The starting design is a 93-residue helical minibinder that lays its fourth helix against a mostly helical surface of its target, a DUF3861 domain-containing protein from Bacteroidota.

Target sequence: MTEKRAHEYQIDIKHIKDIKGNAGNEQQVNLLFKNHDDIFKIMDMLTEKQLFENPQEARQFVLGLKLLGDVIMRNKQMELFSEMQPAFLNFMHKLKSKVK

Starting design: SVDELEEIAEEIQNPRWRRKAQRVIRLMRRLHRLWDEGRTEEAEEVQEELERAAEILYNILEANKDSPDNEKLEQFGSFFIIYDFFDELAHMQ

Folding the sequences together gives this model.
Amino acid sequence: MTEKRAHEYQIDIKHIKDIKGNAGNEQQVNLLFKNHDDIFKIMDMLTEKQLFENPQEARQFVLGLKLLGDVIMRNKQMELFSEMQPAFLNFMHKLKSKVK
Amino acid sequence: SVDELEEIAEEIQNPRWRRKAQRVIRLMRRLHRLWDEGRTEEAEEVQEELERAAEILYNILEANKDSPDNEKLEQFGSFFIIYDFFDELAHMQ
């Protein structure tokens, strides 16, 4: 059996206001995302660490890092992503020390 | 996933570095098993051991940052630290 237990998430993006301040066109995109972590607990814990003043920034950071990390892992052979790895490792090292 | 990290670890050509990465993998699997079983105090002990094993890896990476031979260890480290960051937050208190 190769199937692993995972949480399943849906991410909905909706255009609610345009750059001129007018009502958005209500376009939606639906992203399906599987992850072994309870992402909402992670968002809450990072918010409690007060790394960001705005709790929405903590949520954005967690989701962005999860999505980026997942794409990079699935495409780890691409030379584009290998060039960023040293800087990314250093960044993660510093990040981890700030939230311990 | 830990399976994906293990695949990268197997590609590390330096035998000493590979064994260090493989130890990290074994500790991650043990930690996940303890969390699944609700054995929180034992998980905390394993987590401390994992932190020490990870620090050894990070020191090797820093010492060899200009070496062309470190590519797979660097790839391993960059993915490991993401999983470790999220694992830690997901299981805090």

Along that helix, the binder's Phe79, Ile81, Ile82, Phe85, Phe86 and Leu89 meet hydrophobic target side chains bordered by lysines. The binder's first helix reaches target Met73 and Lys76, while its third touches target His93. All structures and binding changes here come from computer predictions, not measurements.

## Round 1: Y83R and F86P

Q: What happens when Y83R and F86P enter the fourth helix?

A: Predicted binding is far weaker, and the starting design stays. Binder Tyr83 originally rests on target Met73, and Phe86 on target Ile42, Leu65 and Lys66. The variant cannot be placed reliably on the target. Losing both rings and adding a helix-disrupting proline could each contribute.

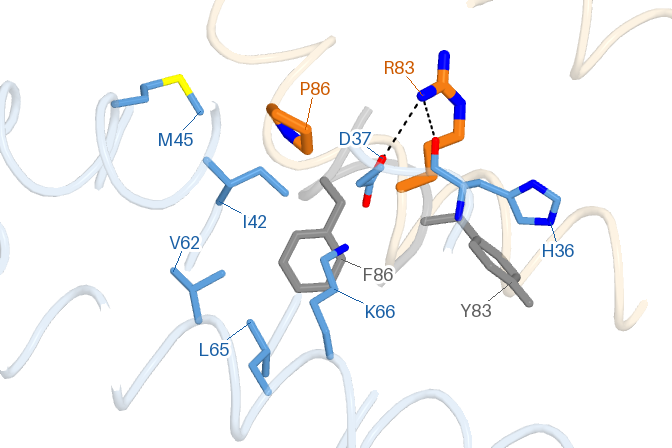
F86P and Y83R near target Ile42, Leu65 and Lys66, with old side chains in gray, new ones in orange and target residues in blue. The close-ups each come from a single predicted structure, whose polar contacts are dashed; a bond that most other predictions lack is treated as absent in the text.

## Round 2: A90M

Q: Does the longer side chain of A90M make a difference?

A: Predicted binding is about the same, so alanine stays. Binder Ala90 touches target Ile42 and hydrogen-bonds through its backbone to target Lys41. Methionine instead lies against target Asp38 and Lys41, apparently an even trade.

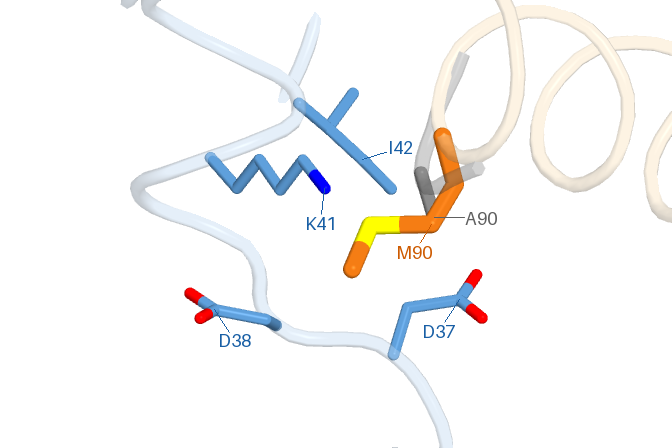
A90M beside target Asp38, Lys41 and Ile42.

## Round 3: I81V and M92G

Q: What comes of trimming side chains with I81V and M92G?

A: The prediction hardly moves, and neither is kept. Binder Val81 holds on to target Met92 but lets go of Leu89 and His93. In the binder's terminal loop, Gly92 gives up most of the contact with target Met45 and Lys49. Gains elsewhere, including a salt bridge from binder Glu51 to target Lys100, may compensate.

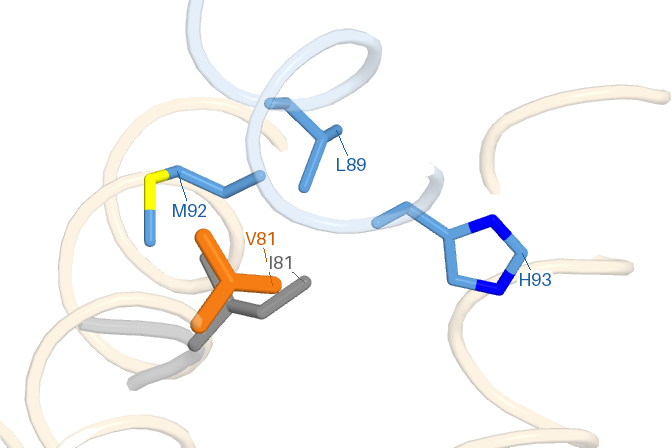
I81V facing target Leu89, Met92 and His93.

## Round 4: E4F and S78D

Q: How does the design take E4F with S78D?

A: The pair is expected to hurt badly and is dropped. Beforehand, binder Glu4 in the first helix touches target Met73, and Ser78 in the fourth touches target Gln85. Afterward there is no dependable bound arrangement to inspect. Burying aspartate's charge could be costly, but its effect cannot be separated from that of the new phenylalanine.

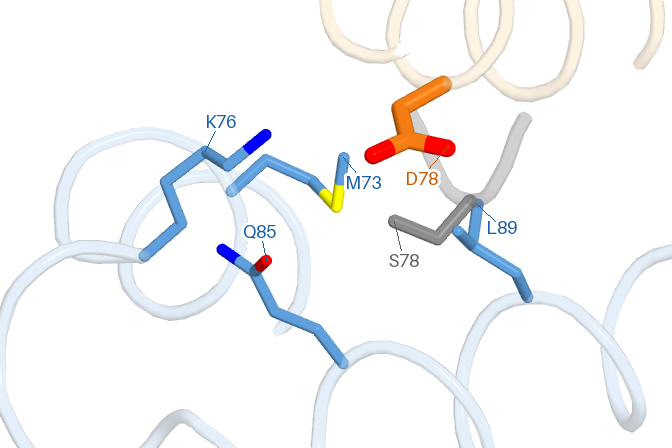
S78D with target Gln85 and Leu89.

## Round 5: E74V and S78L

Q: What if E74V and S78L make the early part of the fourth helix more hydrophobic?

A: Predicted binding is far stronger, making this the best design so far. Binder Val74 keeps glutamate's contact with target Pro86 and adds Gln85. Where serine meets only target Gln85, binder Leu78 also reaches Phe88 and Leu89, and binder Leu61 joins it on that leucine. Together the substitutions probably shield more nonpolar surface from water. Both carry forward.

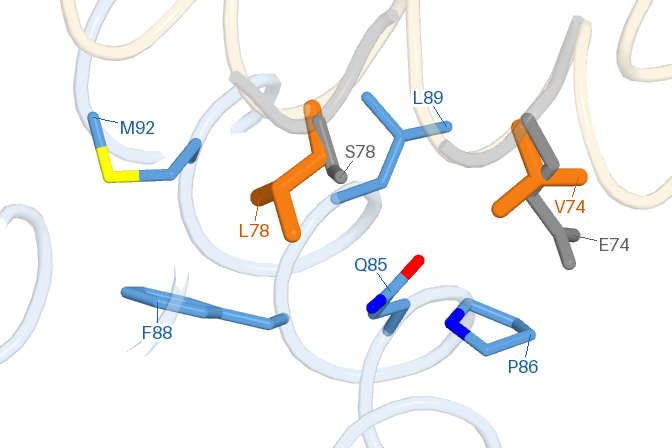
S78L and E74V against target Gln85, Pro86, Phe88 and Leu89.

## Round 6: V74L, F79I and A90Y

Q: How do V74L, F79I and A90Y fare together?

A: They weaken predicted binding and are set aside. Binder Leu74 and Tyr90 largely keep their predecessors' partners, but Ile79 misses target Ile72, which phenylalanine reaches. The binder's first helix also loses target Met73. With other contacts forming elsewhere, no single cause stands out.

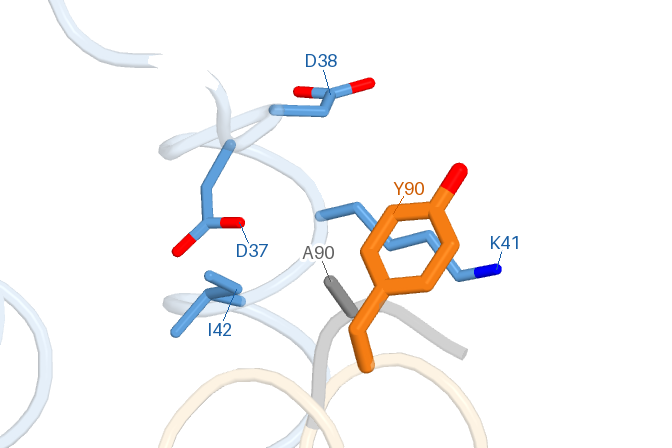
A90Y next to target Lys41 and Ile42.

## Round 7: I81P, F86L and L89I

Q: What do I81P, F86L and L89I do to the fourth helix?

A: Predicted binding becomes much weaker, so none is retained. The binder shifts: its Pro81 touches target Leu89 in place of Met92, His93 and Lys96, and its Leu86 leaves target Ile42, Leu65 and Lys66 for Asp37. Binder Ile89 finds no lasting partner. Proline lacks the backbone hydrogen that helices use for bonding, making it a plausible, though unproven, cause.

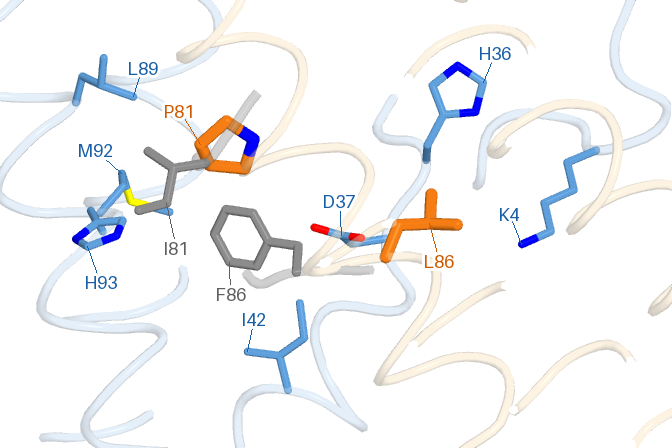
F86L and I81P among target Asp37, Ile42, Leu89 and Met92.

## Round 8: E51D

Q: Does shortening an acidic side chain with E51D matter?

A: Predicted binding is essentially unchanged, and glutamate remains. From the third helix, binder Glu51 forms a salt bridge with target Lys100, while aspartate pairs with both Lys96 and Lys100. Exposed salt bridges compete with water, which may be why the extra pairing brings no clear gain.

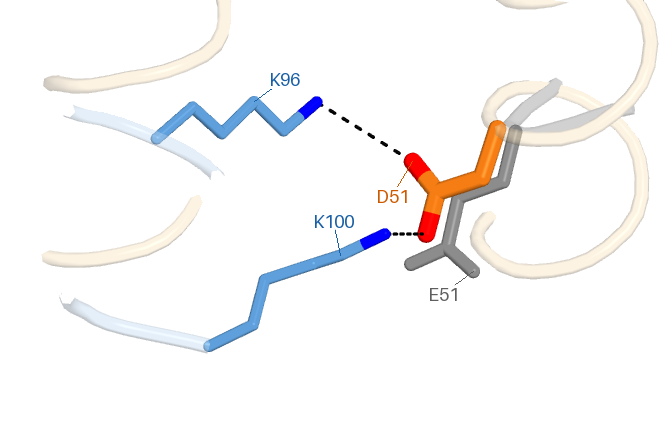
E51D opposite target Lys96 and Lys100.

## Round 9: L78F and F86A

Q: What if L78F adds an aromatic ring while F86A removes one?

A: The exchange is expected to hurt and is not adopted. Binder Phe78 gains target Ile72 and Met84 but loses Leu89. Binder Ala86 only grazes the site around target Ile42 and Lys66 that phenylalanine fills. The new ring may be unable to offset a gap farther along the helix.

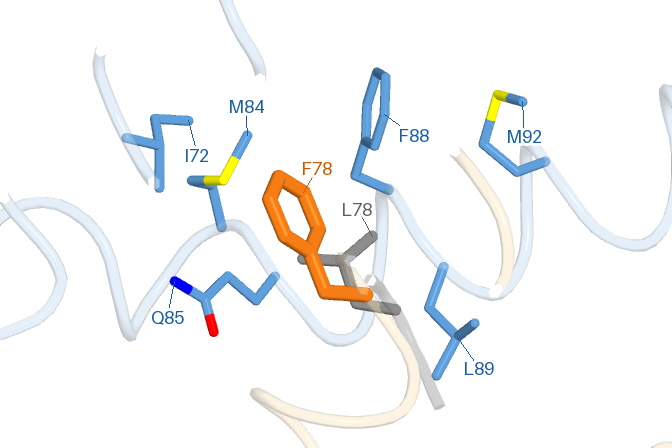
L78F amid target Ile72, Met84, Gln85 and Phe88.

## Round 10: G77I

Q: What does G77I change by giving a glycine position a side chain?

A: The predicted effect is neutral, so glycine stays. In the fourth helix, binder Gly77 just brushes target Leu89, whereas isoleucine settles against it. Binder Leu61 and Leu78 already cover that residue, perhaps leaving little to gain.

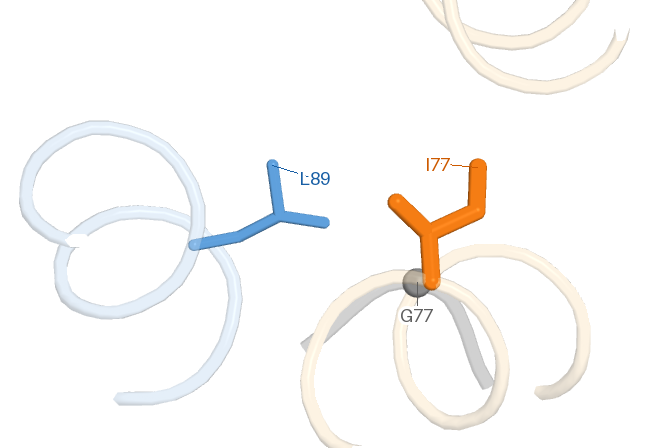
G77I alongside target Leu89.

## Round 11: L89W

Q: How does L89W sit near the end of the fourth helix?

A: Predicted binding is far weaker, and leucine is retained. Binder Leu89 nestles against target Ile42, Met45 and Leu46. Tryptophan keeps these partners and adds target Val99, but its neighbors lose out: binder Phe85 parts from target Val99, Ala90 from target Ile42, and Met92 from target Lys49. The bulky ring seems to crowd a site that leucine already fits.

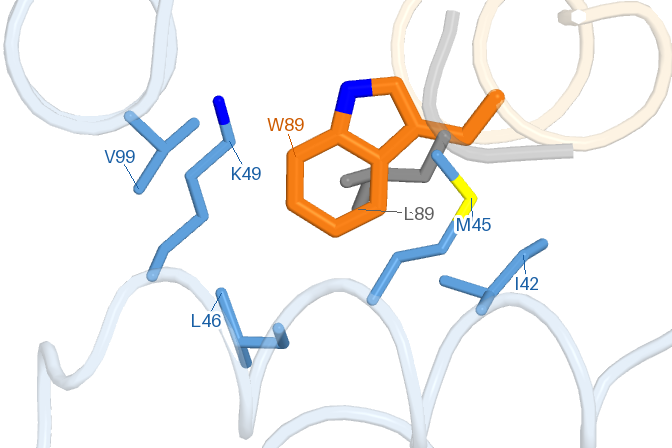
L89W surrounded by target Ile42, Met45, Leu46 and Val99.

## Round 12: L61I, Y83F and L89G

Q: Where do L61I, Y83F and L89G lead?

A: They lead to weaker predicted binding and are discarded. Binder Ile61 still meets target Leu89, and binder position 83 has little contact before or after. Binder Gly89, however, only skims target Ile42 and Met45, and neighboring Ala90 loses its hold on target Lys41 and Ile42. Glycine's missing side chain and flexibility are likely contributors, although it is not tested alone.

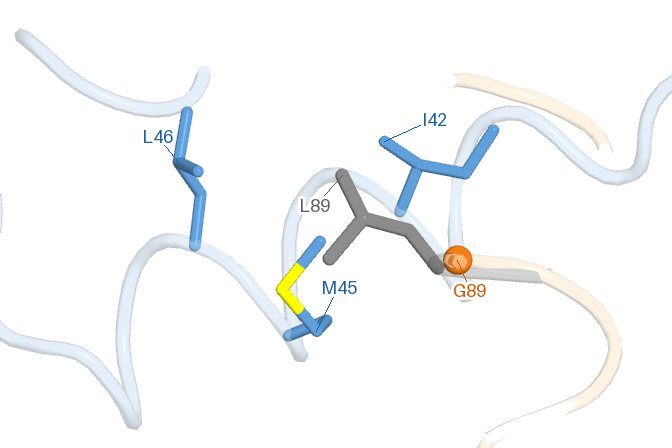
L89G near target Ile42, Met45 and Leu46.

## Round 13: F79V and F86D

Q: What follows when F79V and F86D replace two phenylalanines?

A: The combination is expected to hurt severely, so both rings stay. Binder Val79 keeps target Met73 but loses Ile72 and Lys76. Binder Asp86 forms a salt bridge with target Lys66, yet abandons Ile42 and Leu65 and sits near the target's negative Asp37. Lost hydrophobic contact and charge repulsion plausibly outweigh the new bridge.

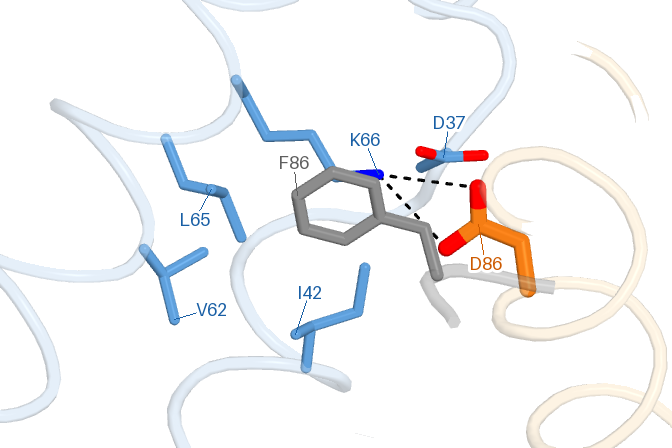
F86D with target Asp37, Ile42, Leu65 and Lys66.

## Round 14: Q75D and M92E

Q: How do the acidic substitutions Q75D and M92E behave near the target's lysines?

A: Predicted binding weakens, and neither goes forward. Binder Gln75 hydrogen-bonds to the backbone of target Lys76, a residue the shorter aspartate scarcely reaches. Binder Glu92 stays on target Met45 and pairs with Lys49, but the backbone hydrogen bond to target Lys41 disappears. The added charge attraction apparently does not repay these losses.

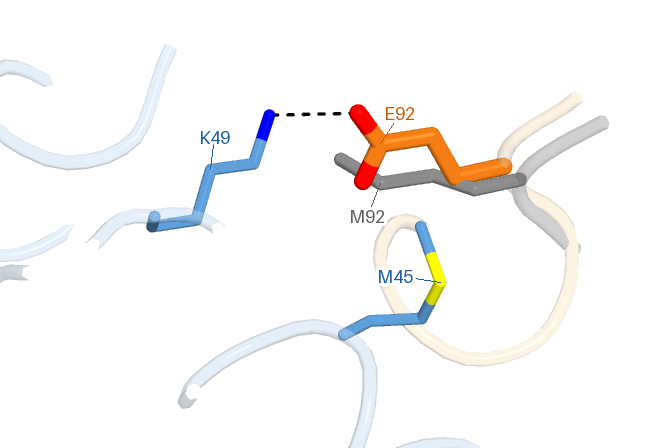
M92E beside target Met45 and Lys49.

## Round 15: I82G, Y83A and A90S

Q: What is the effect of I82G, Y83A and A90S?

A: Predicted binding is much weaker, and the set is rejected. Binder Ile82 sits against target Phe88 and Met92, contacts that glycine loses entirely. Binder Tyr83 has little contact to lose, while Ser90 keeps the backbone bond to target Lys41 but leaves Ile42. The hole at position 82 is a reasonable suspect, though the substitutions are not separated.

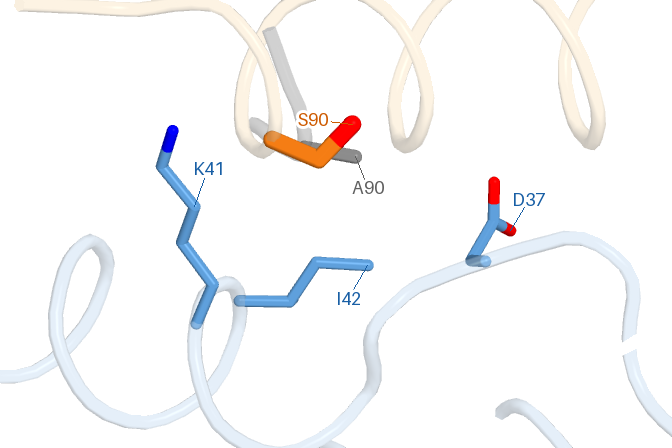
A90S by target Asp37, Lys41 and Ile42.

## Round 16: F79V

Q: What does F79V do on its own?

A: Predicted binding holds about level, and phenylalanine stays. Valine loses target Ile72 but keeps Met73 and Lys76, while binder Leu78 picks up the vacated contact. This tolerance suggests that the large loss in round 13 depends on F86D.

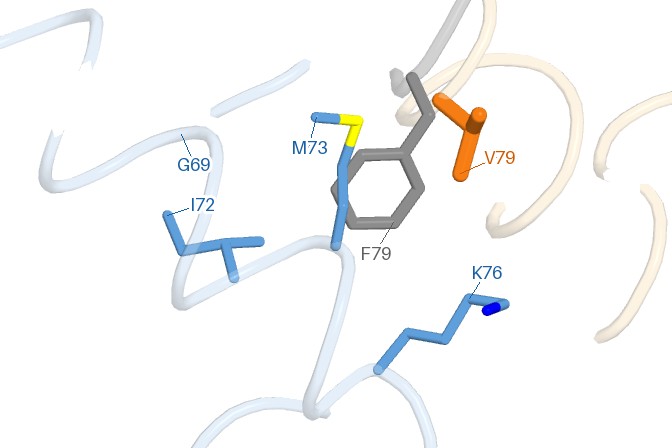
F79V facing target Ile72, Met73 and Lys76.

## Round 17: E4S

Q: Does removing a charge from the first helix with E4S register?

A: It makes no appreciable difference to predicted binding and is not kept. Glutamate and serine both touch target Met73, so this contact appears to need neither a charge nor a long side chain.

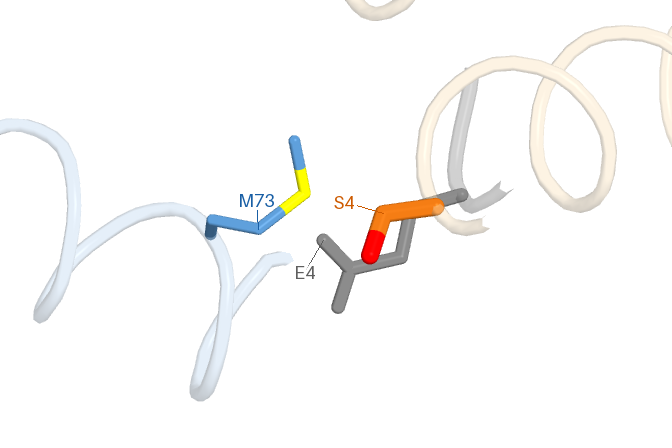
E4S next to target Met73.

## Round 18: I81Y

Q: What happens when I81Y puts a ring midway along the fourth helix?

A: The substitution is expected to help, and it joins the best design so far. Binder Tyr81 preserves isoleucine's contacts with target Met92, His93 and Lys96 and extends to Leu89. Binder Glu55 also gains a hydrogen bond to target His93. A broad ring with a polar tip probably suits this mix of nonpolar and polar neighbors.

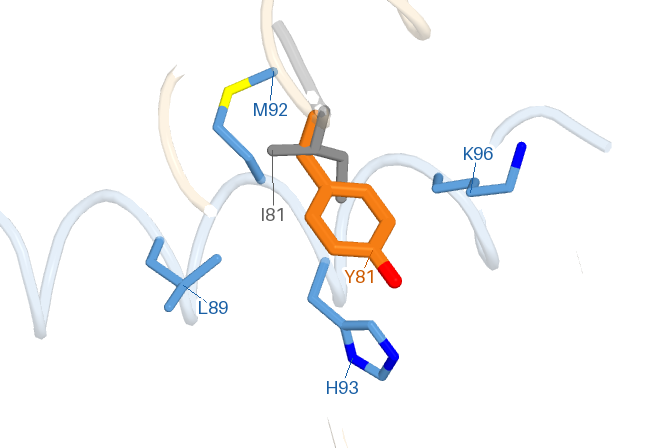
I81Y against target Leu89, Met92, His93 and Lys96.

## Round 19: E4D, E51D and Y83I

Q: How do E4D, E51D and Y83I work in combination?

A: Predicted binding is stronger, and all three are kept. Binder Ile83 reaches target Met73, whereas tyrosine by now has no stable partner. Binder Asp51 maintains the salt bridges to target Lys96 and Lys100, and binder Glu88 gains one to Lys100. Binder position 4 makes no consistent contact either way. Since E51D alone is neutral in an earlier design, Y83I is a tempting explanation, but the credit belongs to the group.

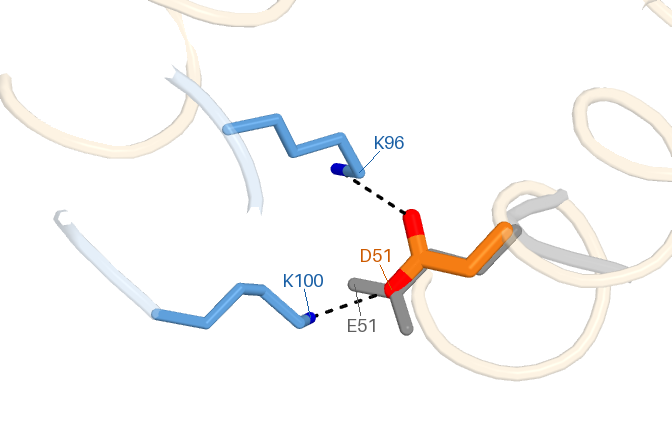
E51D with target Lys96 and Lys100.

## What this target wants

The best design overall comes from round 19. It carries E4D, E51D, E74V, S78L, I81Y and Y83I, and its predicted binding is far stronger than that of the starting design.

Final design: SVDDLEEIAEEIQNPRWRRKAQRVIRLMRRLHRLWDEGRTEEAEEVQEELDRAAEILYNILEANKDSPDNEKLVQFGLFFYIIDFFDELAHMQ

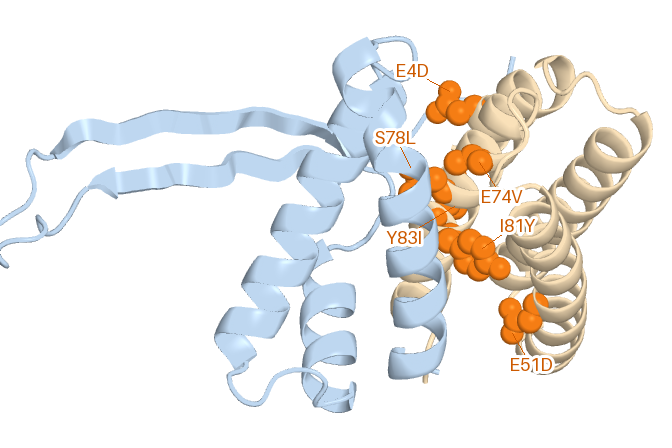
The whole final complex, with the target in pale blue, the binder in pale orange and side chains that differ from the start as orange spheres.

The predictions favor an unbroken fourth helix with a long hydrophobic face. At one end, binder Val74 and Leu78 together cover target Gln85, Pro86, Phe88 and Leu89. In the middle, tyrosine is preferred to isoleucine at binder position 81, while Ile82 and Phe85 supply nonpolar bulk around target Met92. Farther along, binder Phe86 lays a ring on target Ile42 and Leu65, and binder position 89 suits a medium-sized leucine.

Around that face, the favored design sets acidic Asp51, Asp84 and Glu88 against target Lys96 and Lys100, keeps Gln75 within reach of the target backbone, and places Ile83 on target Met73. Binder positions 4, 77, 79 and 90 each accept a lone substitution with little predicted change.

The clearest thing to avoid is tryptophan at binder position 89. Combined substitutions also argue against proline in the fourth helix, glycine at 82 or 89, aspartate at 78, giving up Phe86, and placing acids at both 75 and 92. Extra contacts alone do not ensure stronger predicted binding: the favored side chains fit their part of the target while leaving the main hydrophobic contacts in place.